The target is an archaeal transcriptional regulator of the AsnC family.

Target sequence: MRALCLITVKPGKVDTVVQILKKKRKIVKQVMVVTGRADISVLLQGGIDDINNMVIDFKKIKDIVTTETLIEVEVNLGW

Starting nanobody, numbered sequentially along the chain: DVQLQASGGGSVQAGGSLRLSCVASQNIEDALSLGWYRQVPGSQRERVALILLDVIDYAGSVEGRFTISRDNAKNSIYLQMNNLKPEDSAVYYCRAAYDDDYWGQGTQVTVSS

Predicted structure:
């Protein structure tokens, strides 16, 4: 399954947090620095336990202020 | 710090049903995830059912027989276990994750042939 995690960080801490996130290569598949409501967008891929545990781990990173997790759902539309 | 109190375990014959309950000391509406895990002595704790935000996932061995549910007003998490088998015998632990993991004390389920 895939999830998108939107992360806000302490001022000046984007590079520090990005380096930490890029080390988690088993579950973290993409890290993007973004504008708007969040500072970093993270693509997670794995089993539900792996994603759950990774999001909990993100909340323990010192320079992360907030996280918002969006879970991909399969849509079977006839378009 | 979140306290979780698990209950509802017991002994039942194969084919029977049990309903586990877990009461949290904090608002479960705020939790990232809520789940039930089980452990047989000498083995690692394994996932039975997990609610991650709006997504529910079951272990393949219990899918179609077990149902996880929640009641936010009662700060409670439930596991309805139907068509129980001897291999379902274990200590069942509830889990609530917020900024960290919190676990209940466990409740024993014993299914006899």
């Amino acid at each position: 399954m895939r999830a998108l995690c939107l992360i806000t960080v302490k001022p000046g801490k984007v590079d520090t947090v990005v380096q930490i996130l890029k080390k988690k290569r088993k579950i973290v598949k993409q890290v993007m620095v973004v504008t708007g409501r969040a500072d970093i967008s993270v693509l997670l891929q794995g089993g539900i336990d792996d994603i759950n545990n990774m999001v909990i781990d993100f909340k323990k990173i010192k320079d992360i202020v907030t996280t918002e997790t969006l879970i991909e759902v399969e849509v079977n539309l006839g378009w | 710090d979140v306290q979780l109190q698990a209950s509802g375990g017991g002994s039942v014959q194969a084919g029977g049903s049990l309903r586990l309950s877990c009461v949290a000391s904090q608002n479960i509406e705020d939790a990232l995830s809520l789940g039930w895990y089980r452990q047989v002595p000498g083995s690692q704790r394994e996932r039975v059912a997990l609610i991650l935000l709006d997504v529910i996932d079951y272990a393949g061995s219990v899918e179609g027989r077990f149902t996880i549910s929640r009641d936010n007003a009662k700060n409670s998490i439930y596991l309805q276990m139907n068509n129980l088998k001897p291999e379902d015998s274990a200590v069942y632990y509830c889990r609530a994750a917020y900024d960290d993991d919190y676990w209940g004390q466990g409740t024993q389920v014993t299914v006899s042939s």

All the structures here are computed, and the effect of each mutation is inferred from those predictions rather than measured.

We begin with L32F, in the nanobody's CDR1, which is predicted to bind more tightly than the starting design. Leu32 touches only Val55 on a target helix, whereas the phenylalanine also reaches Ile56 and Lys59, and the binder's Asp101 settles against that same Ile56. The larger ring probably covers more of the helix's nonpolar surface. This mutant becomes the current lead.

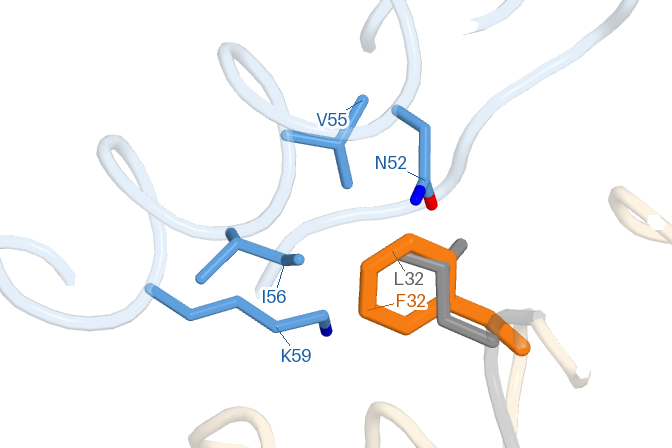
L32F beside target Val55, Ile56 and Lys59, with the old side chain in gray, the new one in orange and target residues in blue. Dashes in these pictures mark polar contacts in a single prediction; the text follows the consensus of the predictions, so the two can differ.

Next comes L52F/D57F in CDR2, and it outperforms the current lead in silico. Leu52 rests on the target's Ile48, Asn52 and Ile71, and Phe52 adds Ile51 and Thr69, spanning helix and strand. Phe57 keeps the aspartate's contact with target Ile48 and picks up Met1. Aromatic rings plausibly suit this greasy patch, even though the binder's Tyr37 loses its hydrogen bond to target Asp49. We cannot divide the credit between the two mutations, and both are carried forward.

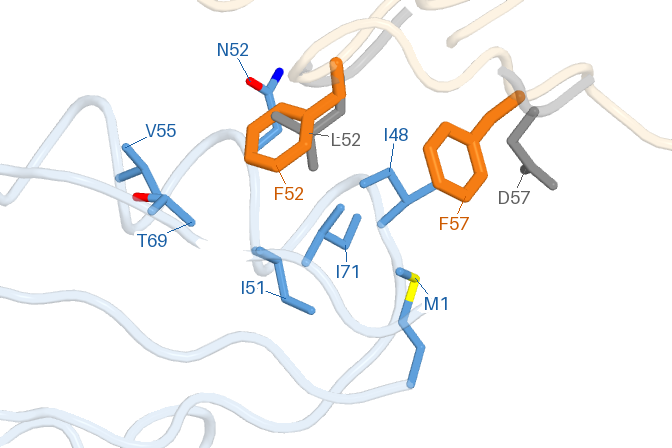
L52F/D57F among target Met1, Ile48, Ile51, Asn52, Thr69 and Ile71.

With F57I/R95T, we get a mutant expected to be a much weaker binder. It gives up the ring lying on target Met1 and Ile48, along with the CDR3 arginine that hydrogen-bonds to target Asn53. No reliable bound structure emerges, so either loss could be responsible.

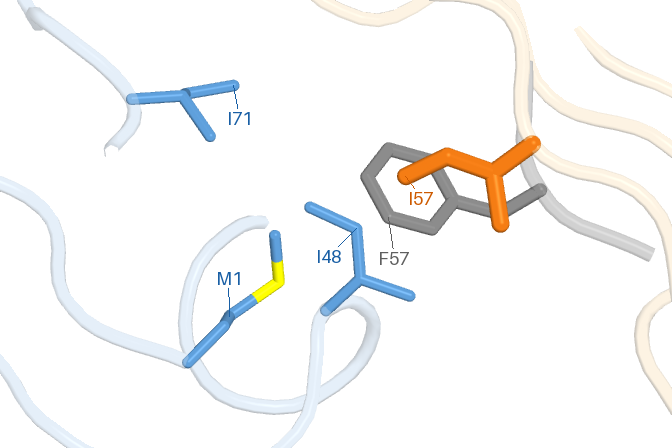
F57I near target Met1, Ile48 and Ile71.

L53I/D99Y underperforms the current lead in silico. Leu53 touches target Thr69, and the isoleucine adds Ile71. In CDR3, Asp99 only grazes the target's Lys59 and Lys60, while the tyrosine lies against Lys59. These added contacts don't explain the decline, although removing a negative charge near two lysines may contribute.

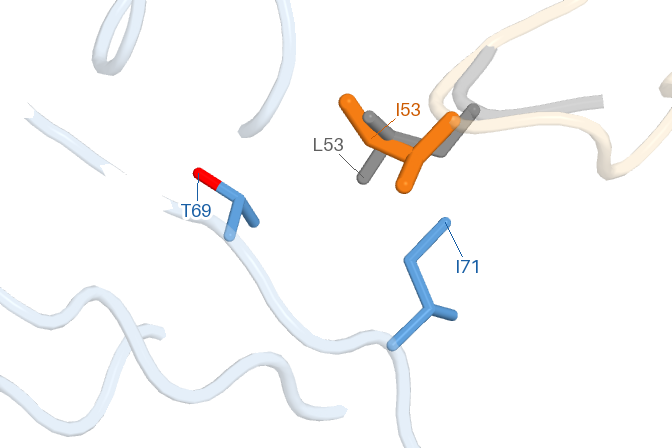
L53I next to target Thr69 and Ile71.

Now take D99E alone, which is predicted to bind about as tightly as the current lead. Glutamate keeps the charge and, despite its extra length, still only brushes target Lys59 and Lys60. We stay with aspartate.

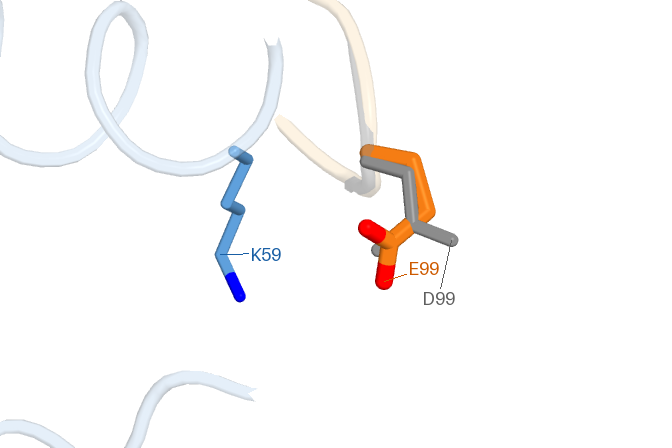
D99E near target Lys59.

The triple mutant F32Q/F52L/Y98T is predicted to bind far more weakly. Gln32 loses the ring's contact with target Ile56, and Leu52 no longer reaches Ile51 or Thr69. Position 98 stays at the fringe of target Lys59 with either side chain. The binder's Leu50 also leaves target Ile48, and its Asp101 loses a salt bridge to Lys60. Thinner nonpolar packing at two sites is a likely cause.

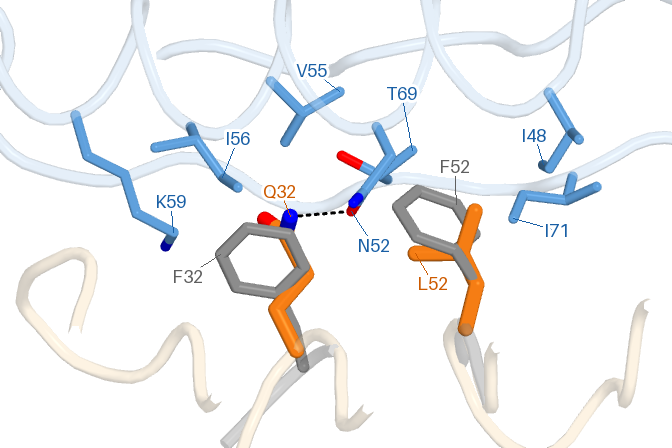
F52L and F32Q with target Ile48, Asn52, Val55, Ile56, Lys59, Thr69 and Ile71.

S33Y/L53N/Y98D also falls far below the current lead in silico. The small Ser33 hydrogen-bonds to target Asn52, and a tyrosine may not fit in its place. The other mutations replace the leucine on target Thr69 and the tyrosine near Lys59. With no dependable model of the complex, we can't tell which matters.

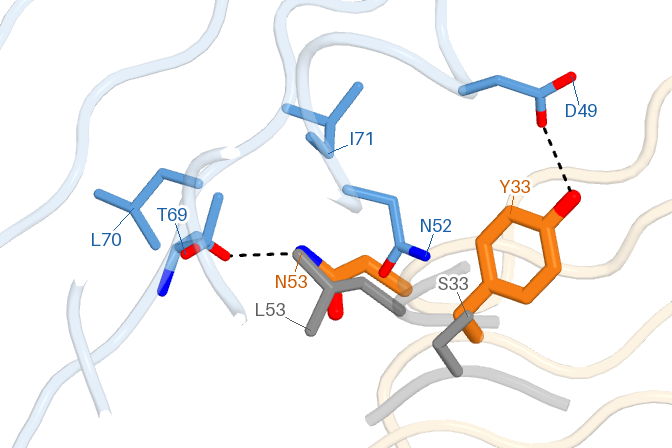
L53N and S33Y near target Asp49, Asn52, Thr69 and Ile71.

For V55S/D99E/D101N, the expectation is a much weaker binder. The nanobody's Val55 rests on target Ile71, and serine makes no lasting contact. Asn101 stays on target Ile56 but lacks the charge for the Lys60 salt bridge, while Glu99 remains peripheral. The binder's Asp100 moves against Lys60, but its Leu50 and Phe52 lose target Asn52 and Ile51, respectively. Since D99E alone changes little, suspicion falls on the other two mutations.

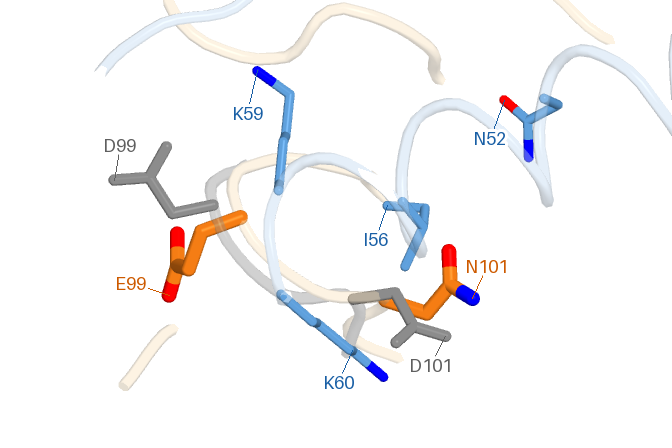
D101N and D99E near target Ile56, Lys59 and Lys60.

F32L/I56P/F57Y is predicted to bind more weakly than the current lead. Back as leucine, position 32 touches only target Val55, and the binder's Leu50 slips off Ile48. Tyr57 keeps the contacts with target Met1 and Ile48, and the nanobody's position 56 has no consistent partner before or after. The smaller footprint at 32 could explain the result, though proline may also strain CDR2.

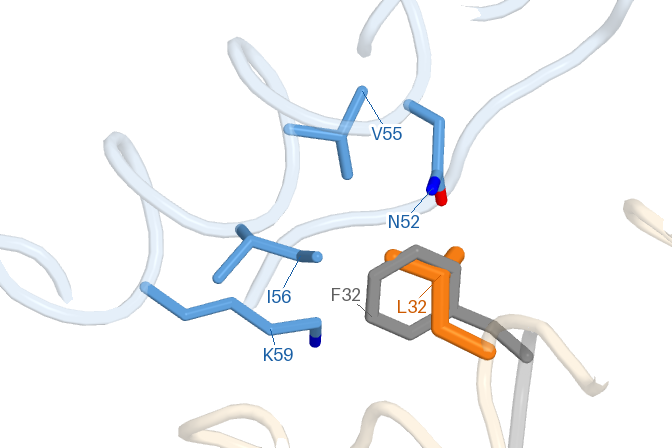
F32L beside target Val55, Ile56 and Lys59.

Pair F32L with L53V, and the mutant underperforms by a wide margin in silico. This time Leu32 retains the target's Val55, Ile56 and Lys59, while Val53 trades leucine's hold on Thr69 for glancing contact with Thr69 and Ile71. The binder's Leu50 loses target Ile48, and its Asp101 loses both Ile56 and the Lys60 salt bridge, although Asp100 now touches Lys60. The loosening appears to spread well beyond the mutated sites.

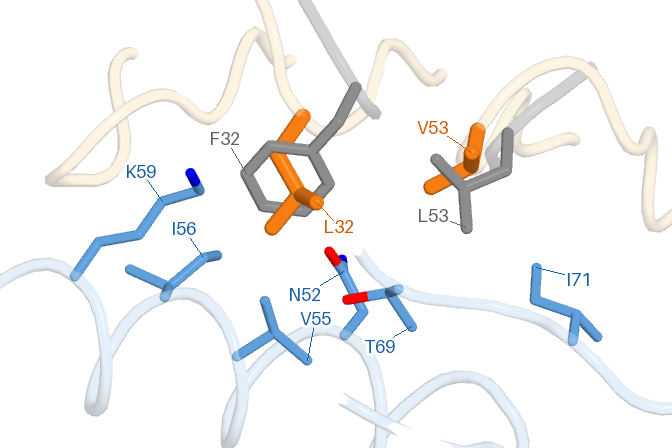
F32L/L53V with target Val55, Ile56, Lys59, Thr69 and Ile71.

The single mutant F32Y is expected to be a weaker binder. Tyrosine keeps phenylalanine's contacts with target Val55, Ile56 and Lys59, and adds a hydrogen bond to the Ile56 backbone, so the contacts alone don't account for the drop. One possibility is that burying the hydroxyl, which must shed its water, costs more than the new bond returns.

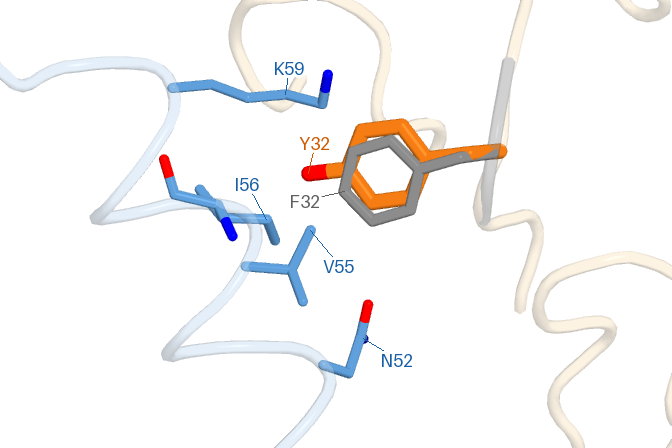
F32Y beside target Val55, Ile56 and Lys59.

L53G/F57R/D101R does much worse in silico than the current lead, and yields no trustworthy bound arrangement. Glycine removes the side chain on target Thr69, Arg57 brings a charge to the site facing Met1 and Ile48, and Arg101 replaces Lys60's acidic partner with a like charge. Any of these could contribute.

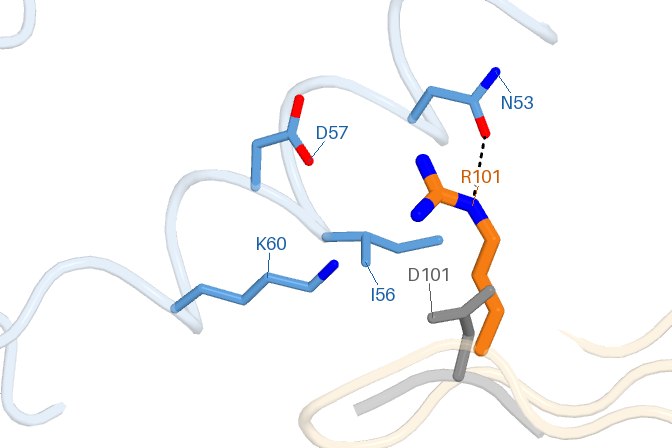
D101R near target Asn53, Ile56 and Lys60.

When we try F32L/F57W/R95T, predicted binding is again far weaker. The side chain on target Val55, Ile56 and Lys59 shrinks, the ring on Met1 and Ile48 grows, and the arginine bonded to Asn53 disappears. The modelled complex is too uncertain to show new contacts or separate these effects.

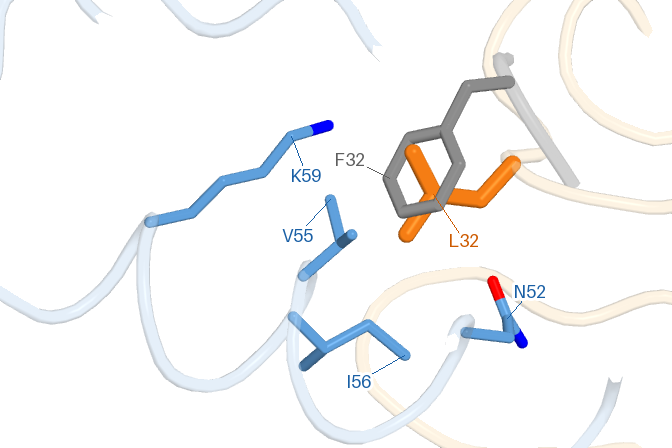
F32L near target Asn52, Val55, Ile56 and Lys59.

D101M, on its own, is expected to be a far weaker binder. Methionine still lies on target Ile56 but cannot form aspartate's salt bridge with Lys60. The binder's Leu50 also loses target Ile48 and Asn52, and its Arg95 loses the hydrogen bond to Asn53. That suggests Asp101 helps position the surrounding interface, beyond simply pairing with a lysine.

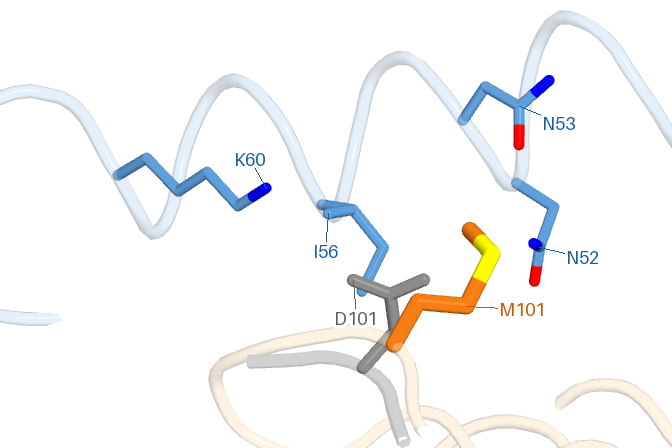
D101M with target Asn53, Ile56 and Lys60.

Turning to L53T/D54G/Y98D, we find a mutant predicted to bind more tightly. Thr53 only skims target Thr69 and Ile71, where leucine sat on Thr69. Position 54 has no stable partner before or after, and position 98 still just brushes target Lys59. The gains come elsewhere: Phe52 reaches target Val55, and Asp99 forms a salt bridge with Lys59, while the binder's Asp100 and Asp101 give up theirs with Lys60. Glycine may let CDR2 settle differently, and the added acid may favor the lysine-bearing surface, but no mutation is tested alone. All three enter the current lead.

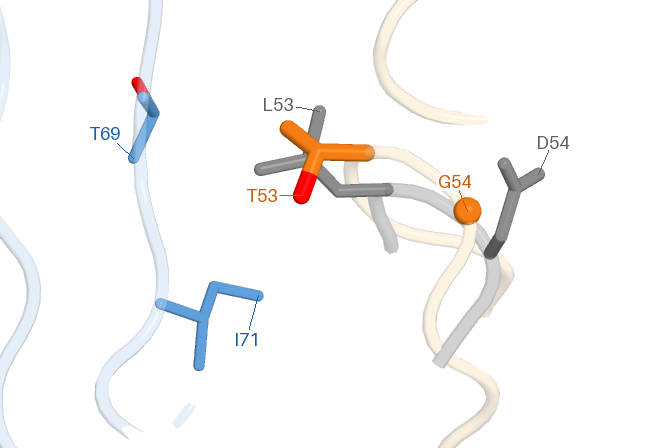
L53T and D54G near target Thr69 and Ile71.

Against this new lead, A97Y/D98L underperforms badly in silico. Ala97 sits on target Ile56, and tyrosine extends to Lys59 as well, while Leu98 loses the aspartate's light touch on that lysine. The binder's Tyr37 loses a hydrogen bond to target Asn52, Leu50 leaves Ile48, and Phe52 leaves Val55. Extra bulk at 97 may push the partners apart, though the lost charge could matter too.

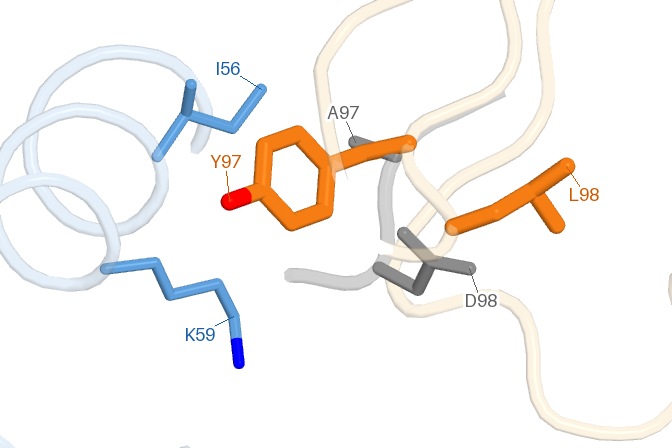
A97Y/D98L beside target Ile56 and Lys59.

S33D/F52W/R95N is predicted to bind much more weakly, with no convincing placement on the target. It replaces the residues that hydrogen-bond to target Asn52 and Asn53, and enlarges the ring wedged between helix and strand. Crowding and disrupted hydrogen bonding are both plausible explanations.

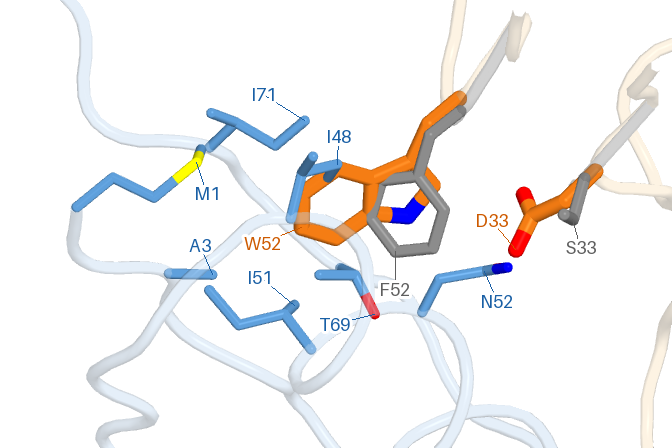
F52W and S33D, laid onto the earlier design's pose, near target Ile48, Ile51, Asn52, Thr69 and Ile71.

From F32L/F52S/R95T, we likewise expect a much weaker binder. Leucine reduces the side chain covering target Val55, Ile56 and Lys59, serine removes the ring between Ile48 and Ile71, and threonine is probably too short to reach Asn53. The prediction settles on no credible complex, so these explanations rest on the old contacts.

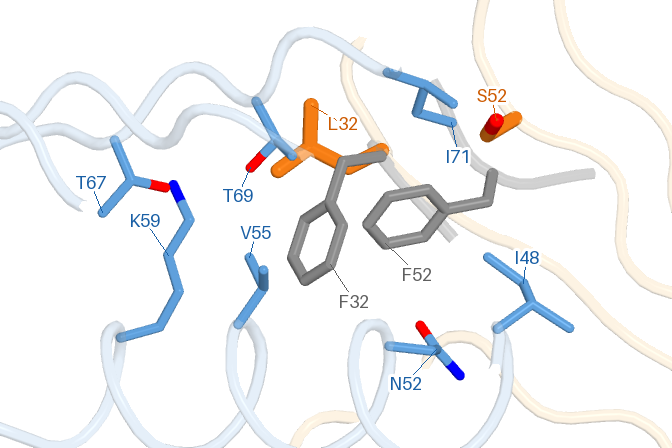
F52S and F32L, laid onto the earlier design's pose, near target Ile48, Val55, Lys59, Thr69 and Ile71.

F32M/T53L underperforms the current lead in silico. Met32 keeps target Val55 and Ile56 but loses Lys59, and Leu53 restores firm contact with Thr69. The binder's Asp98 gains a salt bridge to Lys59, yet its Phe52 loses target Val55. A flexible methionine may cover the helix less well than a ring, though the change at 53 could share the blame.

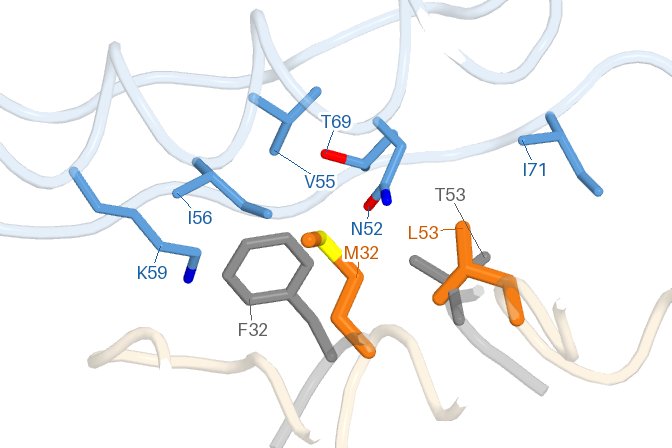
F32M/T53L with target Val55, Ile56, Lys59, Thr69 and Ile71.

The best design overall is therefore L32F/L52F/L53T/D54G/D57F/Y98D. It has a confidently modelled interface and is predicted to bind far more tightly than the starting nanobody.

Its sequence is: DVQLQASGGGSVQAGGSLRLSCVASQNIEDAFSLGWYRQVPGSQRERVALIFTGVIFYAGSVEGRFTISRDNAKNSIYLQMNNLKPEDSAVYYCRAADDDDYWGQGTQVTVSS

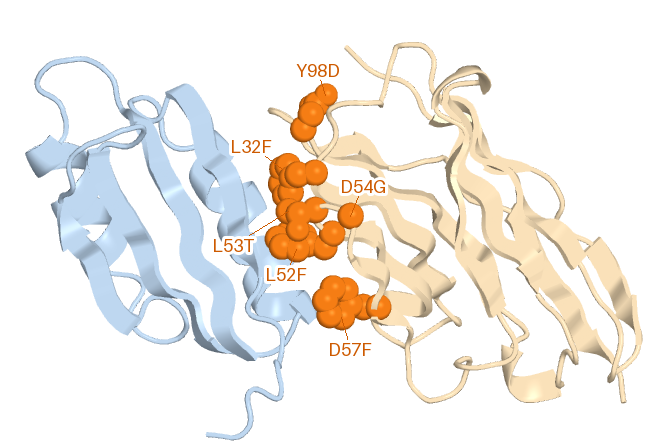
The whole final complex, with the target in pale blue, the binder in pale orange and the side chains that differ from the start as orange spheres.

So what does this target want? The predictions favor nonpolar coverage of two neighboring patches. The binder's Phe32 covers target Val55, Ile56 and Lys59, and does better there than either leucine or tyrosine. Phe52 and Phe57, supported by the binder's Leu50 and Val55, cover the region running from target Ile48 and Ile51 to Met1, Thr69 and Ile71.

Around those rings, the favored design keeps polar partners: Ser33 and Tyr37 for target Asn52, Arg47 for Asp49, Arg95 for Asn53, and Asp99 for Lys59. It also keeps a small Ala97 and an acidic Asp101 against target Ile56, although the Lys60 salt bridge itself appears dispensable. Thr53, Gly54 and Asp98 are favored as a set.

The predictions argue against replacing the phenylalanines or removing the charge at 101. More tentatively, since these mutations always come with others, they discourage bulk at 33 or 97 and the loss of Arg95. An extra contact is not enough on this surface, particularly when it comes at the expense of the packing around it.